Interviewer: A helical methionine lies in the middle of this site on an OsmC/Ohr family protein from Bacillota, and the binder is a 73-residue minibinder.

The target sequence is: MSQVNITWEGNMKFVGTDDSGFKIPMDASAIYGGKNEGVRPMELMLMSLGGCTGIELGHILNKMRVVYDRLDVEVNGNRVEEHPKVFSDIHVVYRLSGENISAEKVNKALQMAEQVYCSASNMLKKVAEISYSIEINGRAYKYDVCGSSGKESGQEFGSEHTVLQSGRTGIG

The starting binder is: GVQEIREQFDRWYRLLRRLLREAEDEGDEDAERFIREQYDAANYYRRRLRNENPTLRQARQWRADFRRSFSPN

This is the structural model for those sequences.
Amino acid sequence: MSQVNITWEGNMKFVGTDDSGFKIPMDASAIYGGKNEGVRPMELMLMSLGGCTGIELGHILNKMRVVYDRLDVEVNGNRVEEHPKVFSDIHVVYRLSGENISAEKVNKALQMAEQVYCSASNMLKKVAEISYSIEINGRAYKYDVCGSSGKESGQEFGSEHTVLQSGRTGIG
Amino acid sequence: GVQEIREQFDRWYRLLRRLLREAEDEGDEDAERFIREQYDAANYYRRRLRNENPTLRQARQWRADFRRSFSPN
Repeated sequence: MSQVNITWEGNMKFVGTDDSGFKIPMDASAIYGGKNEGVRPMELMLMSLGGCTGIELGHILNKMRVVYDRLDVEVNGNRVEEHPKVFSDIHVVYRLSGENISAEKVNKALQMAEQVYCSASNMLKKVAEISYSIEINGRAYKYDVCGSSGKESGQEFGSEHTVLQSGRTGIG
Repeated sequence: GVQEIREQFDRWYRLLRRLLREAEDEGDEDAERFIREQYDAANYYRRRLRNENPTLRQARQWRADFRRSFSPN
């Protein structure tokens, strides 16, 4: 069983605390009467996704003996215009830097992380479209659900929309 | 239910089998070694779920055991 506690700190500010005592402040924007003194709760959902998948991907890469200098995760969420403004689309970008990083290994590792191990991804994909892209040393690679193609996406460099189309398949 | 857990392991087994074949075809010994470990573990529990008719509590425990073998998550 996992438990977290959310403590009111006045006005619209809340502080989340886990069993280990780590704290995350949450607050509303000024438009809603908050003071911007913490994370927006909906953005925290994106952070949870990025953290979960980043930890799993990094662990698998280490097991495959992939050596990297950096592994960063960017998570972009689009919310519908109608209330309640839920996320409709989420796009996750994995950015790796380092020497001799195999795009094929990263593609396999991401498939394992996303489909087998990451709880946040498996939960959120039931209610939002989630797509993925991979960048290695600034170069984009296509995320391929079907396997080892590991095709380089050079002509799609820097296009989040193109990556969205290539990274979302019927994985689950 | 137990059937949902069986379906999870079937999906995991099929994915890991495909990734293992790809790693073998590419001659990637490090990926092959790691993926084979996960494939063997997934297949072990997949077969138990098919053959031993477990309770929901047992099936959930076996899923937890599979994920712990992966550690740290």

How do they meet?

Designer: All structures here are computed, and every gain, loss or tie is an estimate rather than a measurement. The methionine is target Met112, surrounded by side chains from binder helices 1 and 2. Binder helix 3 and the tail after it reach target His59, Val116 and Tyr117, while acidic binder residues pair with target Arg65, Lys105 and Lys108. Each candidate is made from, and compared with, the best design so far, the incumbent.

Interviewer: What does Ile35Phe do?

Designer: It ranks far lower. In helix 2, Ile35 rests against target Met64 and Met112. Phenylalanine keeps both and reaches target Lys108, but binder Leu19 loses target Gln111 and Met112. The larger ring probably crowds its neighbors, and isoleucine stays.

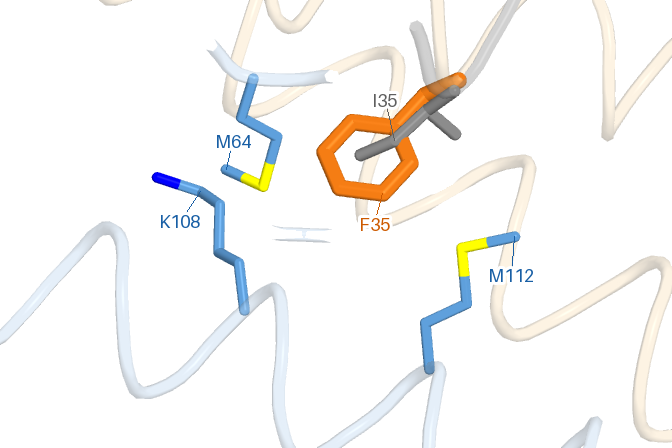
Ile35Phe is shown with the old side chain gray, the new one orange, and target Met64, Lys108 and Met112 blue. Here and below, any dashes link polar atoms that lie close in one sampled model; a bond that most other predictions lack is treated as absent in the text.

Interviewer: And Pro72Ala?

Designer: It ties with the incumbent. Either side chain in this tail position lies against target His59, so proline's rigid ring seems unnecessary for that contact. A tie leaves the incumbent in place.

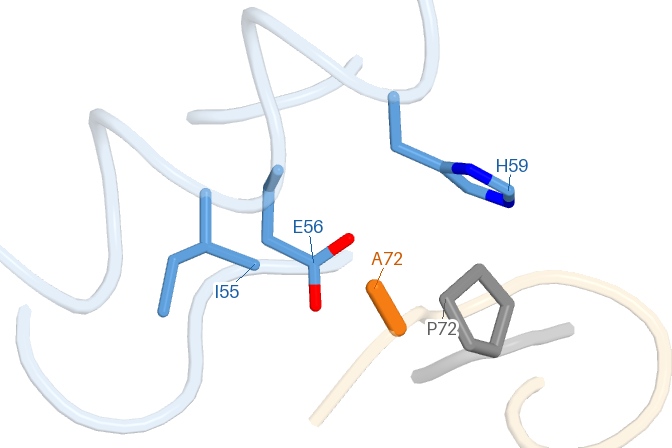
Pro72Ala appears beside target Ile55, Glu56 and His59.

Interviewer: How does Glu26Leu + Phe70Tyr fare?

Designer: The pair is inferior by the score. In helix 1, Glu26 forms a salt bridge with target Lys108, which uncharged leucine only grazes. In helix 3, Tyr70 keeps the phenylalanine's contacts and adds a hydrogen bond to target Glu56. The lost charge pair is a plausible cause, though the two effects cannot be separated.

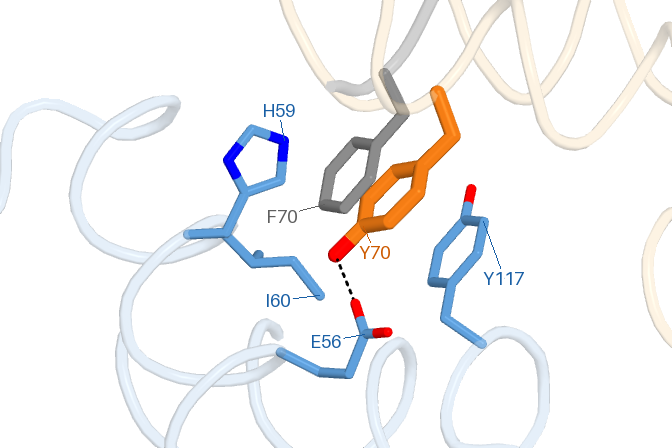
Phe70Tyr is drawn with target Glu56, His59, Ile60 and Tyr117.

Interviewer: What about Trp12His?

Designer: The ranking is about the same. Trp12, in helix 1, touches target Val116 and hydrogen-bonds to the backbone of target Gln115. Histidine keeps only the valine contact, which suggests that the hydrogen bond contributes little.

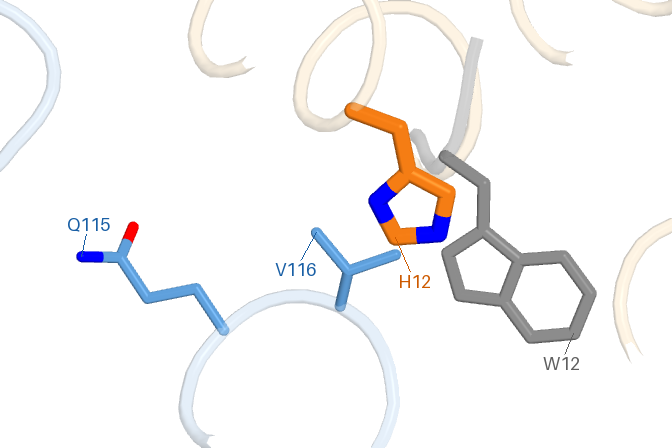
Trp12His is shown near target Gln115 and Val116.

Interviewer: Where does Glu22Gln land?

Designer: Level with the incumbent. This helix 1 residue only brushes target Lys108, with or without its charge. The binder shifts and its Ile35 reaches that lysine, to no evident benefit.

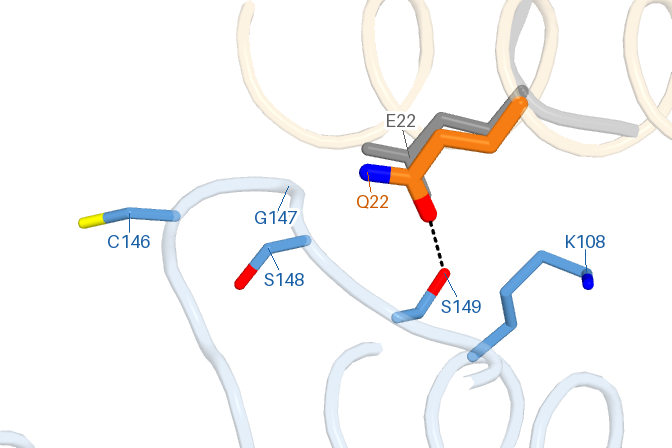
Glu22Gln appears with target Lys108 and the stretch from Cys146 to Ser149.

Interviewer: And Glu26His?

Designer: The calculation disfavors it. Histidine stays against target Glu104 and adds a hydrogen bond to it, but the salt bridge to target Lys108 disappears. With no second substitution involved, this is clearer evidence that the position wants a negative charge facing the lysine.

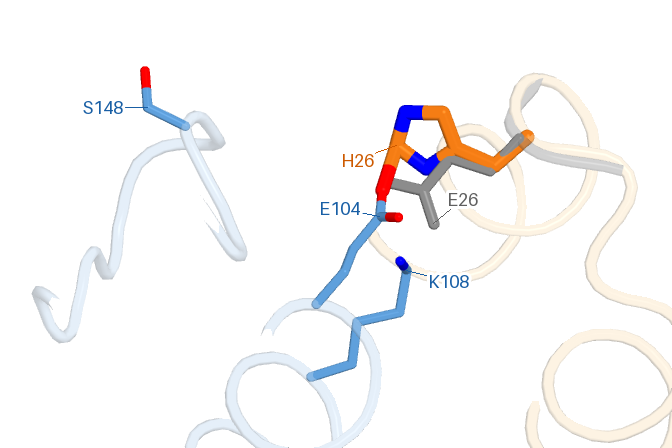
Glu26His is drawn beside target Glu104, Lys108 and Ser148.

Interviewer: What happens with Ala23Ser?

Designer: It scores about even. Alanine and serine both sit at the fringe of target Lys108 from helix 1, and the added hydroxyl finds no partner on the target. The starting design remains the incumbent.

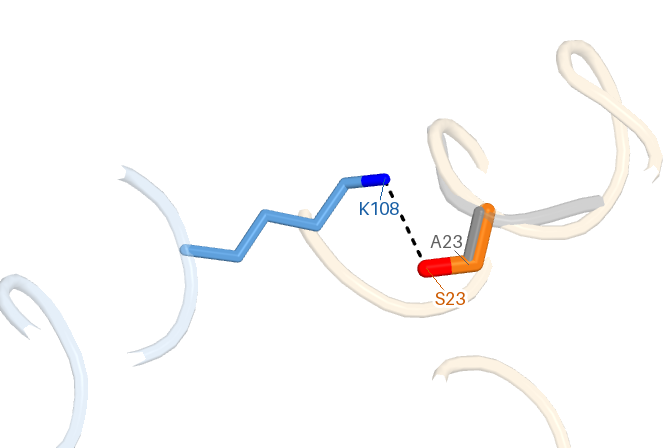
Ala23Ser is shown near target Lys108, with the old binder laid onto the new pose.

Interviewer: How about Arg67His + Asn73Leu?

Designer: This candidate ranks higher and becomes the incumbent. In helix 3, Arg67 hardly reaches the target, whereas histidine settles against target Val116 and Tyr117. At the binder's tip, Asn73 only skims target Glu56, while leucine lies against that residue and target Cys52 and Ile55, a largely nonpolar surface suited to its side chain. The pose also shifts. Closer packing at either position could explain the gain, so neither substitution gets sole credit.

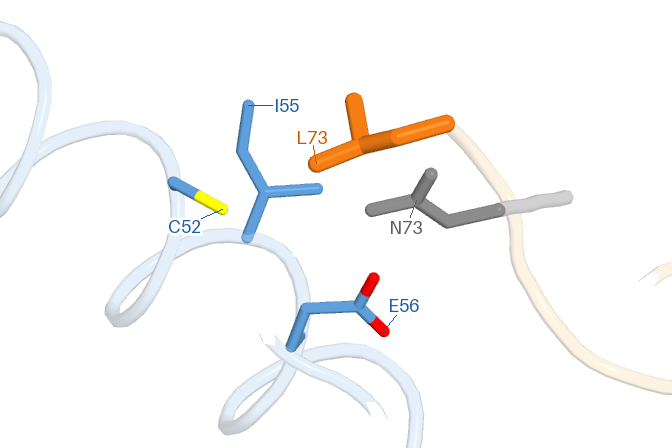
Asn73Leu appears with target Cys52, Ile55 and Glu56.

Interviewer: What does Gln38Asn do on that background?

Designer: It is superior by the score and is carried forward. Both amides, in helix 2, touch target Met112 and hydrogen-bond to target Tyr117, so the local contacts do not explain the result. Asparagine is one methylene shorter, and the binder repositions: its Ser71 meets target Tyr117, while its Phe70 stops packing against target His59 and Ile60. The shorter reach may allow a better overall fit.

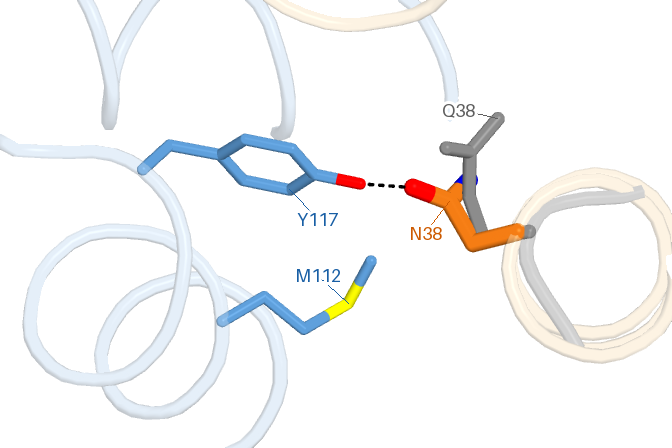
Gln38Asn is drawn with target Met112 and Tyr117.

Interviewer: And Leu15Ala + Leu16Tyr?

Designer: That scores far below the incumbent. In helix 1, Leu15 lies along target Gln111 and Gln115, and alanine is too short to keep more than a trace of that contact. Tyr16 retains the leucine's contact with target Met112 and adds target Val116, but the pose moves. Binder Leu19 comes off the methionine, and binder Phe66 and His67 come off target Tyr117. A gap at one position, excess bulk at the next, or both may be responsible.

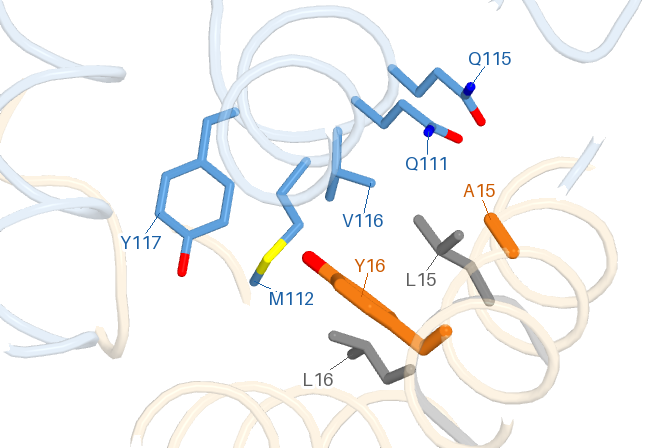
Leu15Ala + Leu16Tyr is shown with target Gln111, Met112, Gln115, Val116 and Tyr117.

Interviewer: Where does Phe34Trp + Pro72Asn rank?

Designer: Far lower. From helix 2, Phe34 nestles among target Ile60, Lys63, Met64 and Met112. Tryptophan loses the isoleucine and Met112 as the pose shifts, while binder Asn72 still touches target His59, as proline does. Since alanine is tolerated at position 72, I suspect the oversized indole, although asparagine may share the blame.

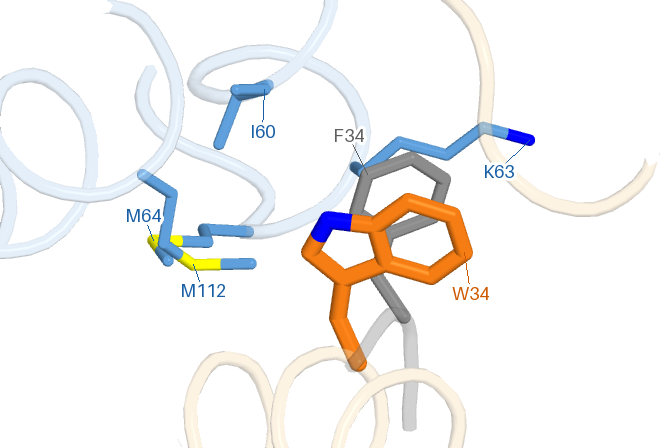
Phe34Trp appears among target Ile60, Lys63, Met64 and Met112.

Interviewer: What about Phe34Tyr?

Designer: It is favored by the calculation and becomes the incumbent. Tyrosine has the same six-membered ring and keeps the same target neighbors, including Ile60 and Met112. Elsewhere, binder Ala23 and Ile35 close onto target Lys108, while binder His67 loses a hydrogen bond to the backbone of target Val116. The new hydroxyl makes no predicted hydrogen bond to the target, so the gain may come from subtly adjusted packing.

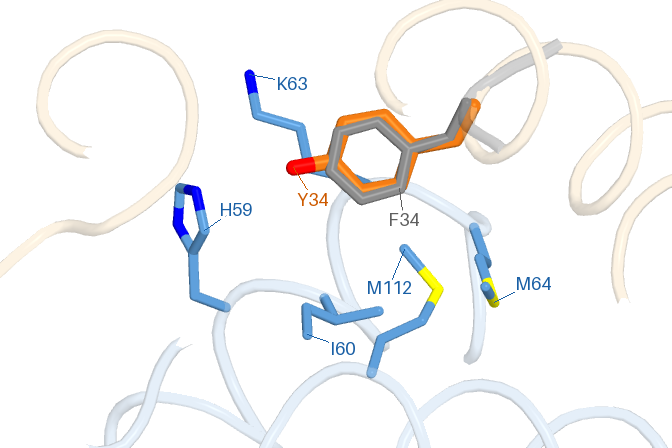
Phe34Tyr is drawn with target His59, Ile60, Lys63, Met64 and Met112.

Interviewer: How does Leu15Asn fare?

Designer: It scores below the incumbent. Asparagine gains a hydrogen bond to target Gln115 but gives up the leucine's contact with target Gln111, and binder Ile35 leaves target Lys108. Glutamines have polar tips on hydrocarbon stems, and covering them with leucine appears to be worth more than bonding to one.

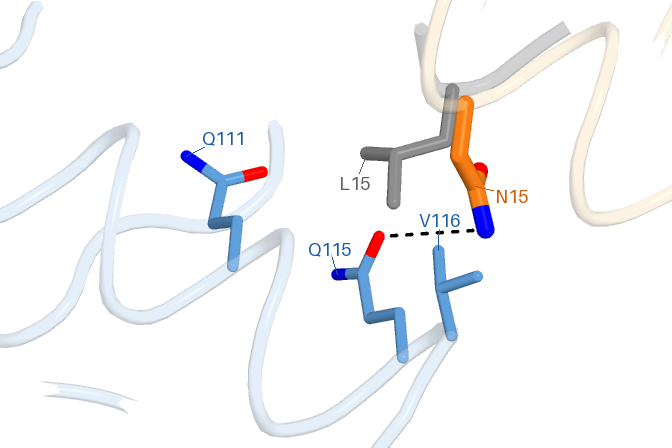
Leu15Asn is shown beside target Gln111, Gln115 and Val116.

Interviewer: And Leu19Trp + Glu22Ser?

Designer: The pair is strongly disfavored. Leu19, in helix 1, fits between target Lys108, Gln111 and Met112. Tryptophan leaves the lysine, hydrogen-bonds to the glutamine and extends to target Gln115 and Val116, while binder Ser22 bonds to the lysine. The pose shifts, however: binder Leu15 and Arg18 lose target Gln111, and binder Leu16 loses target Met112. The bulky ring probably displaces the helix, though its effect is not isolated from the serine's.

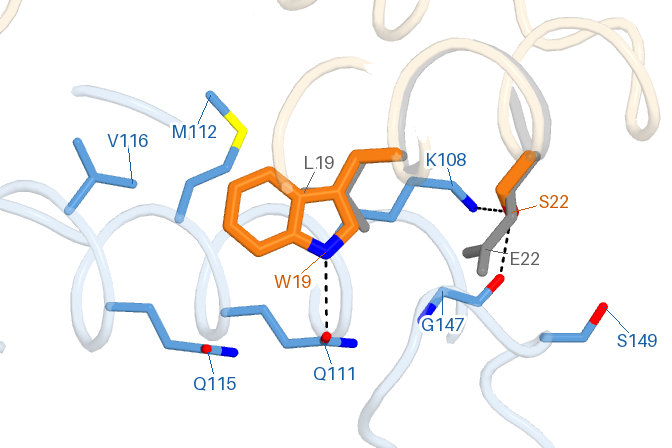
Leu19Trp + Glu22Ser appears with target residues including Lys108, Gln111, Met112, Gln115 and Val116.

Interviewer: What does Glu26Asp do?

Designer: It makes no appreciable difference, so glutamate stays. The shorter aspartate no longer rests on target Glu104 but preserves the salt bridge to target Lys108. Histidine does the reverse and ranks lower, which suggests that charge matters more here than length.

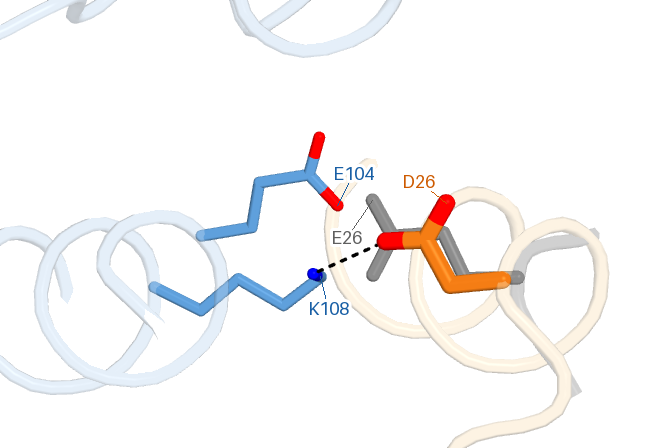
Glu26Asp is drawn near target Glu104 and Lys108.

Interviewer: How about Glu26Trp + Tyr34Asp?

Designer: It is far inferior by the score. Trp26 touches target Glu104 and Lys108 but cannot form the salt bridge. Asp34 pairs with target Lys63 while abandoning target Ile60 and Met112. New salt bridges from binder Glu22 and Glu37, to target Lys108 and Lys63 respectively, do not rescue the candidate. Both substitutions may hurt, one removing a useful charge and the other putting a charge beside nonpolar surface.

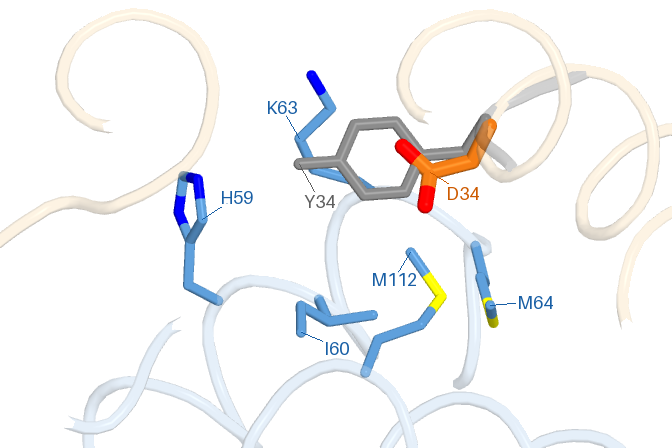
Tyr34Asp is shown with target His59, Ile60, Lys63, Met64 and Met112.

Interviewer: Where does Ser71His land?

Designer: It ranks lower. In the tail, Ser71 hydrogen-bonds to target Glu56 and touches target Tyr117. Histidine keeps the bond but leans on the glutamate instead of the tyrosine. Binder Leu73 loses target Cys52 and Glu56, and binder Ile35 loses target Lys108. The larger side chain seems to push the tip out of place.

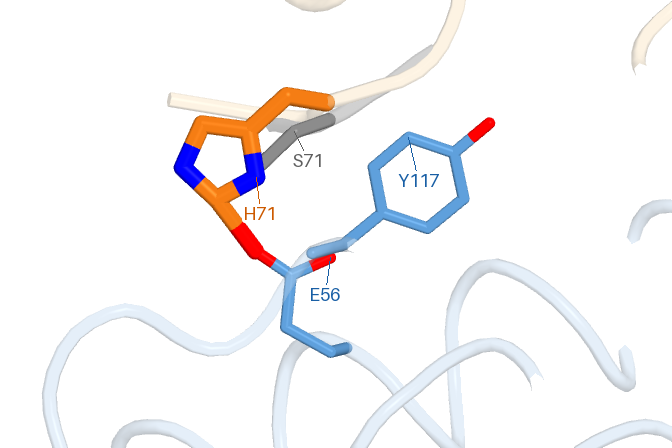
Ser71His appears beside target Glu56 and Tyr117.

Interviewer: Which design stands highest overall?

Designer: The one carrying Phe34Tyr + Gln38Asn + Arg67His + Asn73Leu. It scores far above the start, and its interface is predicted with confidence.

Its sequence is: GVQEIREQFDRWYRLLRRLLREAEDEGDEDAERYIRENYDAANYYRRRLRNENPTLRQARQWRADFHRSFSPL

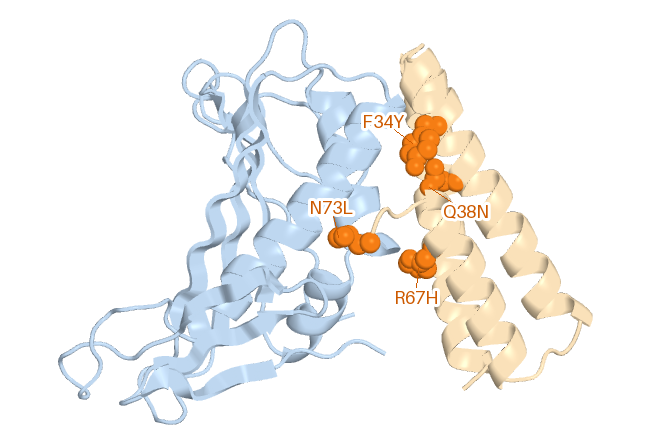
The whole final complex has the target pale blue, the binder pale orange, and the side chains that differ from the start as orange spheres.

Interviewer: So what does this target want from a binder?

Designer: The predictions favor closely fitted side chains around target Met112 and Met64: leucines at binder positions 16 and 19, isoleucine at 35, and a single aromatic ring at 34, preferably tyrosine. Alongside these, they favor binder Leu15 over the target's glutamines, the short amide of Asn38 bonded to target Tyr117, and either acidic residue at 26 facing target Lys108. Toward the binder's end, they prefer small Ser71, with His67 and Leu73 supported as a pair. Binder positions 12, 22, 23 and 72 each tolerate a modest substitution.

They disfavor extra bulk at 35 or 71, and probably at 16 and 19, where the evidence comes from paired substitutions, as it does against tryptophan or aspartate at 34. They also warn against trading fitted packing for new polar contacts, since several candidates gain hydrogen bonds or salt bridges and still rank lower.